# Side-chain replacements in a minibinder against dephospho-CoA kinase

The target was the GTP-dependent dephospho-CoA kinase of Thermoprotei, or possibly one domain of it. Its binding site spanned helices and loops, offering both hydrophobic side chains and backbone groups free to form hydrogen bonds.

Target sequence: MFLKLPKELRKELKKPLGELIEVIPEKSMVKIVSLVNKLRPTKIISVGDVITQYMLMSGILPDLSIVDHKMYRRKIEFPFNYEGFYNIVVYVKNPPGHISEEAWNKIRKYLTTGLKALIVVDGEEDLLALPVIVEAPEGSLIFYGQPSTGVVFITVSNSIKGKIKNILKKFIKLKYLGQNISRTSK

Starting 68-residue binder: NEEEEIAKLLKENVIRFVYQMAKRLEKKGLDTEFAEEFIDKFKKTDDIKEFFRLNKQFLEEYQEALKQ

Modelled complex:
């Protein structure tokens, strides 16, 4: 089972779902540390390789990190193997432009443990910020990278959960990858 | 002043992180002596750029220690 991002929602999801942090690496890391210490979040989650690196560089190990390991070969200066820092490492498939049920179930599972977990995605992880918002406890802090914008953070509330659930209702449910969506496909 | 507060927060955070990672190495029966050396280095500086540089080196040595 997969949720496919419909074409008409791509423009809406280009906008940040939360508050923009600075793009410059050293300033971003300082702001991340300041936010974590000020807000004292219930859970800390990172979605994306670059933001996960920034958090580790800042001495913060998220309760859950979601990465794909592939996109940052150009950033040789931060070539960390994230797996060694976590108690649990799992591998899931999540095709580009989709949210897989497999990935969603792992997100739900590992947000309820007391252990630090890393989800390694075969595919793309960016849309998985949506199920993280839905599943994370209220008061959790989510950091993710948004292309051309920088690092964004979200403090999880029932209000943003409601907003994200409404967005997800517009996603197209698929049983199989490559299924033809004759009703909404353009 | 704001720079001083940020440097203090970062120093406390990276030292705590190093202690947490050292405990994982101890549970695995691995050498942790290098972690104490990094804690001493963090205590001797108040430079934000130096904290990030040192913590990057710690992360690299932690990864090497896991290969033991």
């Amino acid at each position: 089972m997969f949720l496919k991002l419909p074409k008409e929602l791509r423009k809406e999801l280009k906008k940040p779902l939360g508050e923009l942090i600075e793009v410059i690496p050293e300033k971003s890391m300082v702001k991340i540390v300041s936010l974590v210490n000020k807000l004292r979040p219930t859970k800390i989650i990172s979605v994306g390789d670059v933001i996960t690196q920034y958090m580790l560089m800042s001495g913060i190990l998220p309760d859950l990190s979601i990465v794909d390991h592939k996109m940052y070969r150009r950033k040789i200066e931060f070539p960390f193997n994230y797996e060694g820092f976590y108690n649990i490492v799992v591998y899931v498939k999540n095709p580009p432009g989709h949210i897989s049920e497999e990935a969603w179930n792992k997100i739900r599972k590992y947000l309820t443990t007391g252990l630090k977990a890393l989800i390694v995605v075969d595919g793309e992880e960016d849309l998985l910020a949506l199920p993280v918002i839905v599943e994370a406890p209220e008061g959790s802090l989510i950091f993710y990278g948004q292309p051309s914008t920088g690092v964004v953070f979200i403090t999880v509330s029932n209000s943003i959960k409601g907003k994200i659930k409404n967005i997800l209702k517009k996603f197209i449910k698929l049983k199989y990858l490559g299924q033809n969506i004759s009703r909404t496909s353009k | 002043n704001e720079e001083e507060e940020i440097a203090k927060l970062l120093k406390e955070n990276v030292i705590r992180f190093v202690y947490q990672m050292a405990k994982r190495l101890e549970k695995k029966g691995l050498d942790t002596e290098f972690a104490e050396e990094f804690i001493d280095k963090f205590k001797k500086t108040d430079d934000i750029k130096e904290f990030f540089r040192l913590n990057k080196q710690f992360l690299e040595e932690y990864q090497e220690a896991l290969k033991q």

The binder met this site with its first and third helices. Each step made one or more replacements in the template, meaning the best design so far. All structures and outcomes were computed rather than measured, and real binding may differ.

1. N13S, R24K and L66M were made together. Binder Asn13 had hydrogen-bonded to the backbone of target Ser58 and Gly59, and Arg24 to that of Phe85, while Leu66 rested on target Gly84. Predicted affinity held level, and the template stayed. Ser13 and Lys24 kept those bonds, which probably explained the tolerance, while Met66 only grazed Gly84.

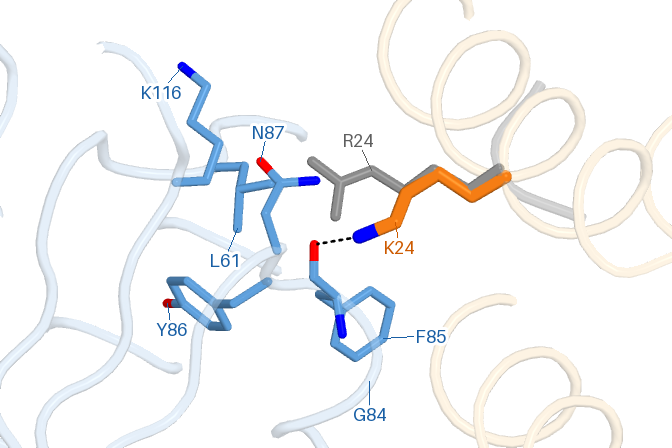
R24K, with the old side chain gray, the new one orange, and target residues, including Gly84, Phe85 and Tyr86, blue. Throughout, dashed lines are the polar contacts of just the one model drawn; a bond that most other predictions lack is treated as absent in the text.

2. K56H replaced a third-helix lysine that lay against target Met57, Phe78 and Phe80. The modelled interaction got weaker, and lysine was retained. The shorter histidine missed Phe80, although binder Arg24 gained contacts with target Gly84 and Phe85. These shifts did not clearly explain the decline.

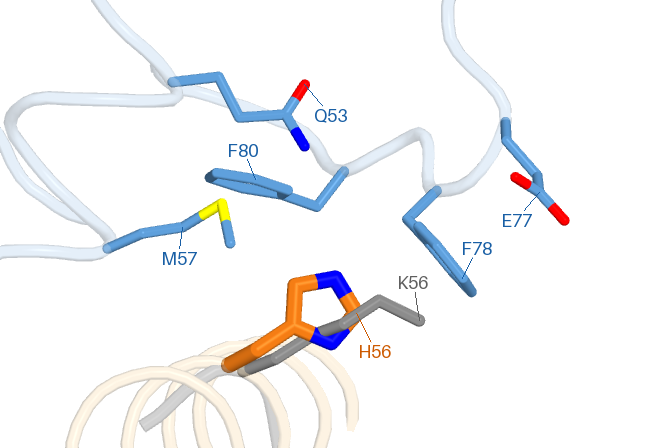
K56H beside target Met57, Phe78 and Phe80.

3. Y62H changed a third-helix tyrosine that hydrogen-bonded to the backbone of target Gly84 and leaned on Phe85. Predicted affinity fell, so the template stood. His62 still met Phe85 but lost the bond, and binder Phe52 and Leu59 lost touch with target Val30 and Leu56, respectively. A smaller, more polar ring may have been a poorer partner for phenylalanine.

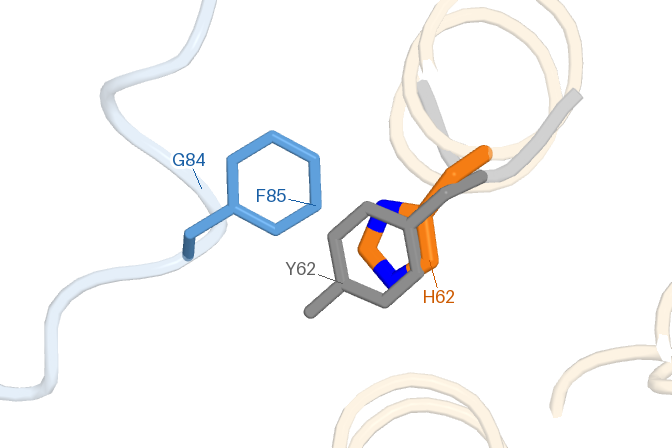
Y62H with target Gly84 and Phe85.

4. M21I altered the first-helix methionine resting on target Phe85. It was expected to reduce affinity greatly and was discarded. Ile21 still reached Phe85, but binder Asn55 and Leu59 both lost contact with target Leu56. Isoleucine branches close to the backbone, and that bulk may have shifted how the helices sat, where flexible methionine had fitted.

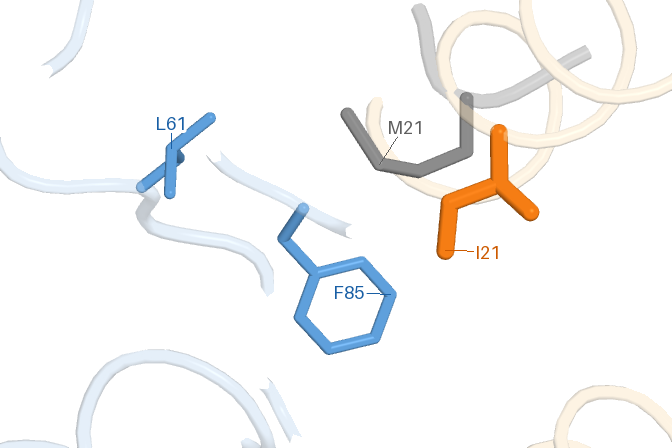
M21I near target Leu61 and Phe85.

5. K56R exchanged the binder lysine lying on target Met57, Phe78 and Phe80 for another positive residue. Predicted affinity was essentially unchanged, as was the template. Arg56 touched only target Pro79, suggesting that the original contacts were dispensable and that losing Phe80 was not enough to explain the histidine result.

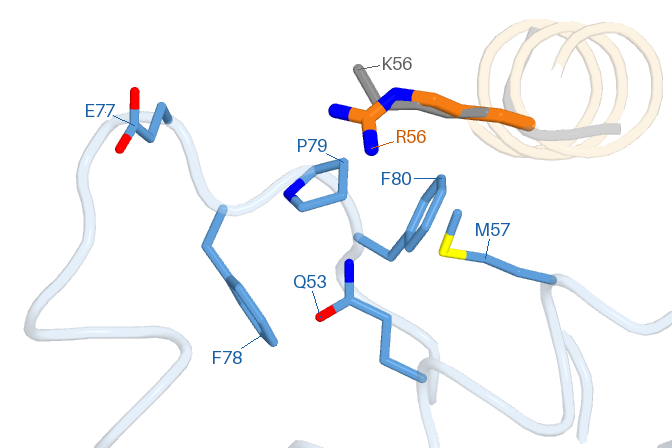
K56R among target Met57, Phe78, Pro79 and Phe80.

6. L9A, L59Q and Y62W came next. Binder Leu9 had touched target Asn37, Leu59 had nestled among target Leu56, Met57, Phe80 and Phe85, and Tyr62 had engaged Gly84 and Phe85. The modelled interaction became far weaker, and all three were dropped. The variant could not be placed reliably on the target. Putting polar glutamine in a hydrophobic patch was one plausible cause, but no replacement was isolated.

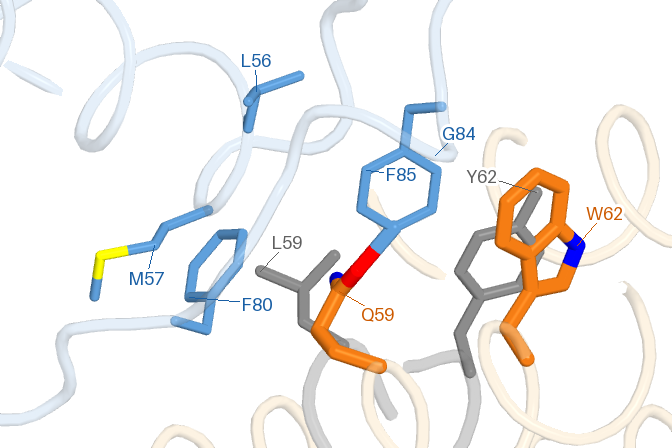
L59Q and Y62W with target Leu56, Met57, Phe80, Gly84 and Phe85.

7. N13S was combined with V14I and E60Q. Binder Asn13 had bonded to the backbone of target Ser58 and Gly59, Val14 had brushed the same pair, and Glu60 had lain on target Phe80. Predicted affinity rose, and this design became the template. Ser13 preserved both bonds, Ile14 lightly touched target Met57 through Gly59, and Gln60 skimmed Phe78. Binder Phe17 gained packing against target Leu61, as did Tyr62 against Gly84. The helices may have settled more snugly, though no single replacement could be credited.

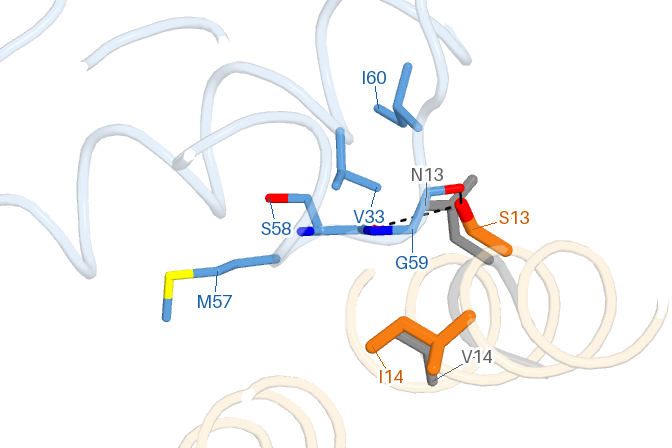
N13S and V14I near target Val33, Met57, Ser58 and Gly59.

8. L9S, Y62N and Q63M altered both contacting helices. Binder Leu9 had met target Asn37, Tyr62 had engaged Gly84 and Phe85, and Gln63 had touched Phe80 while bonding to the backbone of Asn81. Predicted affinity fell sharply, and the template was kept. No dependable binding arrangement emerged. Trading leucine and tyrosine for small polar residues may have removed too much hydrophobic surface.

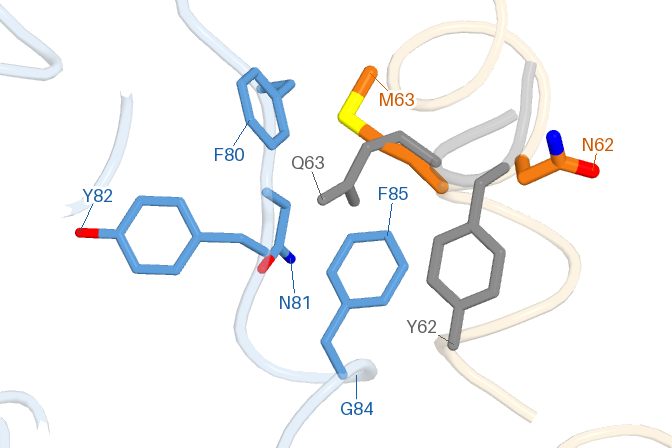
Q63M and Y62N beside target Phe80, Asn81, Gly84 and Phe85.

9. L59M replaced the third-helix leucine seated among target Leu56, Met57, Phe80 and Phe85. The modelled interaction got stronger, and the replacement was carried forward. Met59 contacted just Leu56 and Phe85, while binder Ser13 gained target Val33 and binder Phe52 lost target Val30. The benefit may have come from fit, since methionine is hydrophobic like leucine but unbranched and more adaptable.

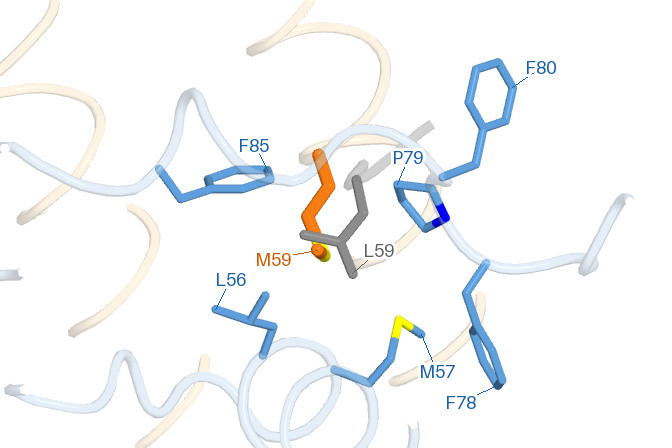
L59M among target Leu56, Met57, Phe80 and Phe85.

10. K41L, K56Y and Y62F followed. Binder Lys41, on the second helix, had no stable target partner, Lys56 now lay against target Glu77 and bonded to its backbone, and Tyr62 engaged Gly84 and Phe85. Predicted affinity hardly moved, and none was adopted. Neither Leu41 nor Tyr56 held a lasting contact, while Phe62 lost the hydrogen bond but stayed on Phe85, hinting that the ring mattered more than the hydroxyl.

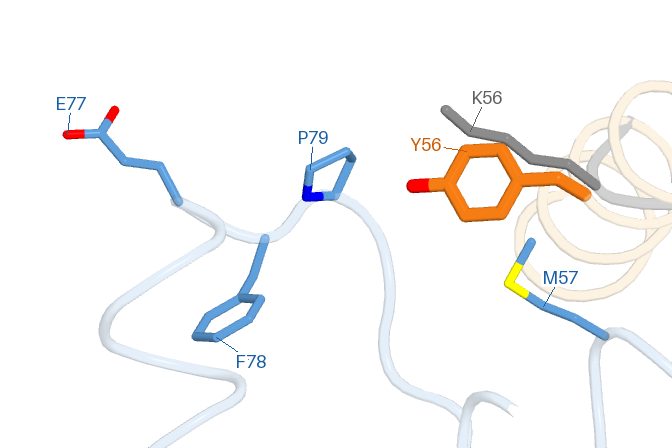
K56Y near target Met57, Glu77, Phe78 and Pro79.

11. I6L swapped a first-helix isoleucine resting on target Val30 for its isomer. The modelled interaction was about as strong as before, so the template remained. Leu6 also reached Val30, a hydrophobic contact that apparently accepted either shape.

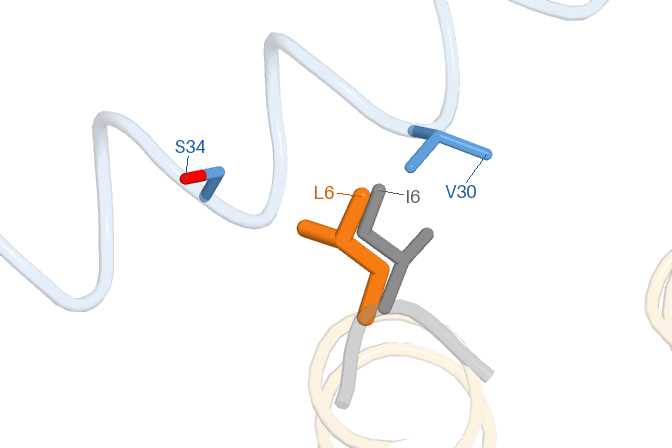
I6L with target Val30 and Ser34.

12. Y62F, now alone, removed the hydroxyl from the binder tyrosine that bonded to target Gly84 and leaned on Phe85. It was expected to leave affinity about the same, and tyrosine stayed. Phe62 lay against both residues without the bond, strengthening the inference that ring packing was this position's main contribution.

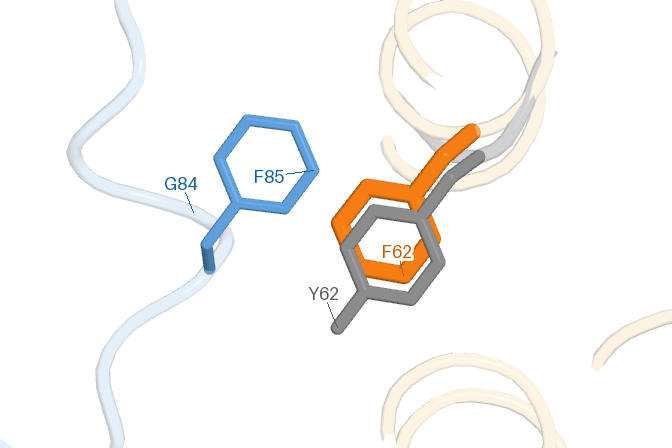
Y62F beside target Gly84 and Phe85.

13. L9R, L10Q and N55Y were introduced together. The two binder leucines had touched target Asn37 and Ser58, respectively, and Asn55 had bonded to the backbone of target Leu56 and Met57. Predicted affinity fell steeply, and the set was rejected. With no trustworthy placement, new contacts could not be read. Lost leucine packing or a bulky ring in place of a compact amide could each have contributed.

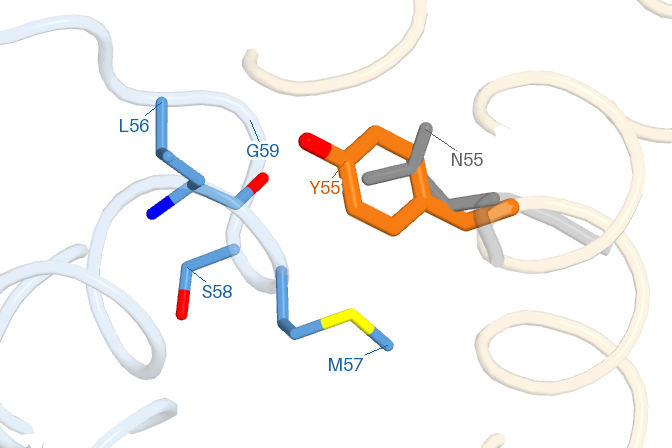
N55Y, with the variant laid onto the earlier design's pose, near target Leu56, Met57, Ser58 and Gly59.

14. R24K was tried by itself. In this template, binder Arg24 bonded to the backbone of target Phe85, lay against Tyr86 and hydrogen-bonded to Asn87. Predicted affinity stayed level, and arginine was kept. Lys24 bonded to the backbone of Gly84, Phe85 and Tyr86, so either long, positive hydrogen-bond donor seemed to suit this loop.

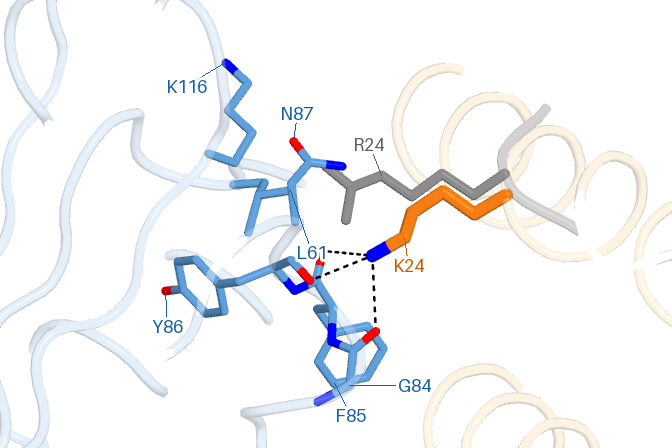
R24K alongside target Gly84, Phe85, Tyr86 and Asn87.

15. S13Q, N55R and Q63M each replaced a binder residue bonded to the target's backbone: Ser13 at Ser58 and Gly59, Asn55 at Leu56 and Met57, and Gln63 at Asn81. The modelled interaction got much weaker, leaving the template in place. All three new side chains found packing partners, but only the bonds to Gly59 and Met57 survived. Binder Leu9, Leu10 and Phe52 also lost contacts. The longer residues at 13 and 55 may have wedged the surfaces apart, though individual effects were not separated.

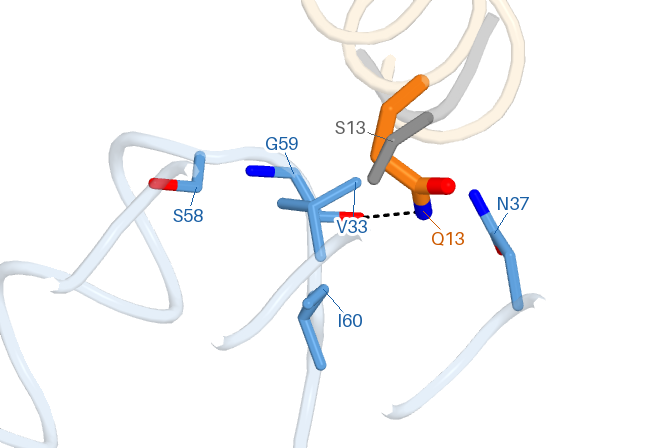
S13Q among target Val33, Ser58, Gly59 and Ile60.

16. Y62N put a small amide in place of the binder tyrosine contacting target Gly84 and Phe85. It was expected to reduce affinity severely and was not kept. Asn62 made no persistent contact, and binder Phe52 lost target Met57. Set beside histidine and phenylalanine, this result pointed to a need for a hydrophobic ring able to reach Phe85.

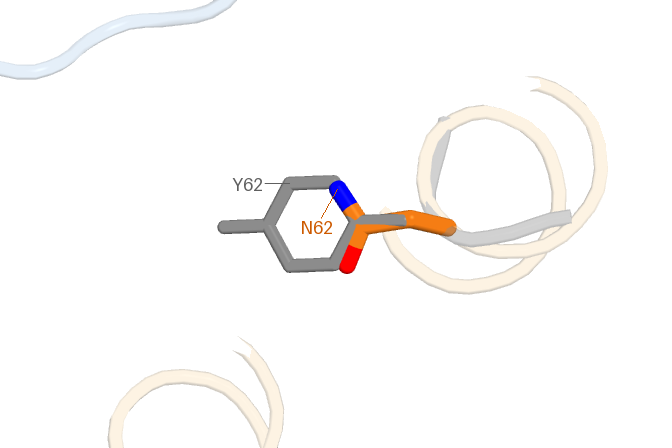
Y62N, with the old binder laid onto the new pose and no target residue near enough to draw.

17. F52L shrank a third-helix phenylalanine spanning target Glu26, Met29 and Met57. Predicted affinity was little changed, and the template stood. Leu52 touched only Met29, suggesting that the ring's wider reach added little here.

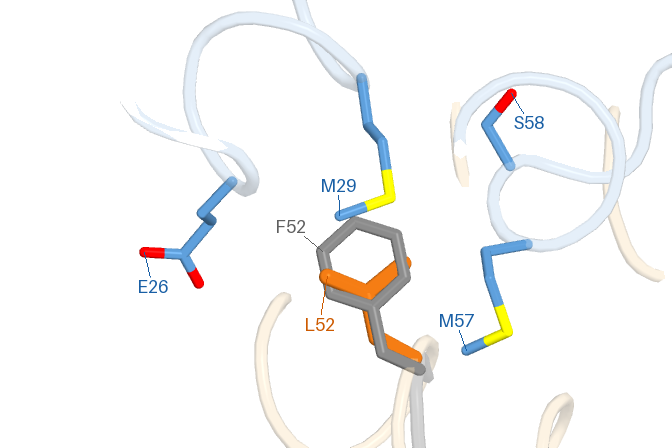
F52L near target Glu26, Met29 and Met57.

The best design was the template from step 9, carrying N13S, V14I, L59M and E60Q. Its predicted affinity was far higher than that of the starting binder, and its interface was modelled with confidence.

Final sequence: NEEEEIAKLLKESIIRFVYQMAKRLEKKGLDTEFAEEFIDKFKKTDDIKEFFRLNKQFMQEYQEALKQ

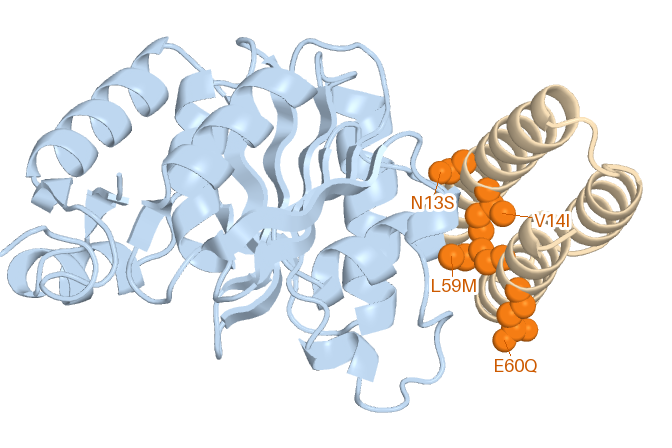
The final complex, with the target pale blue, the binder pale orange and side chains that differ from the start as orange spheres.

Overall, the predictions favored hydrophobic packing around target Phe85, supplied by binder Phe17, flexible methionines at 21 and 59, and tyrosine or phenylalanine at 62. They also favored polar residues that reached the target's backbone: compact Ser13 and Asn55 along target Leu56 to Gly59, Gln63 at target Asn81, and arginine or lysine at binder position 24. Binder Leu9, Leu10 and Ile14 added packing against target Asn37 and Ser58, although the evidence for these, as for positions 13, 55 and 63, came only from combined replacements. Binder positions 6 and 52 tolerated leucine. The predictions argued against isoleucine at 21, histidine at 56, smaller polar residues at 62, and combinations that stripped away hydrophobic contacts or put bulky side chains where compact ones bonded to the backbone.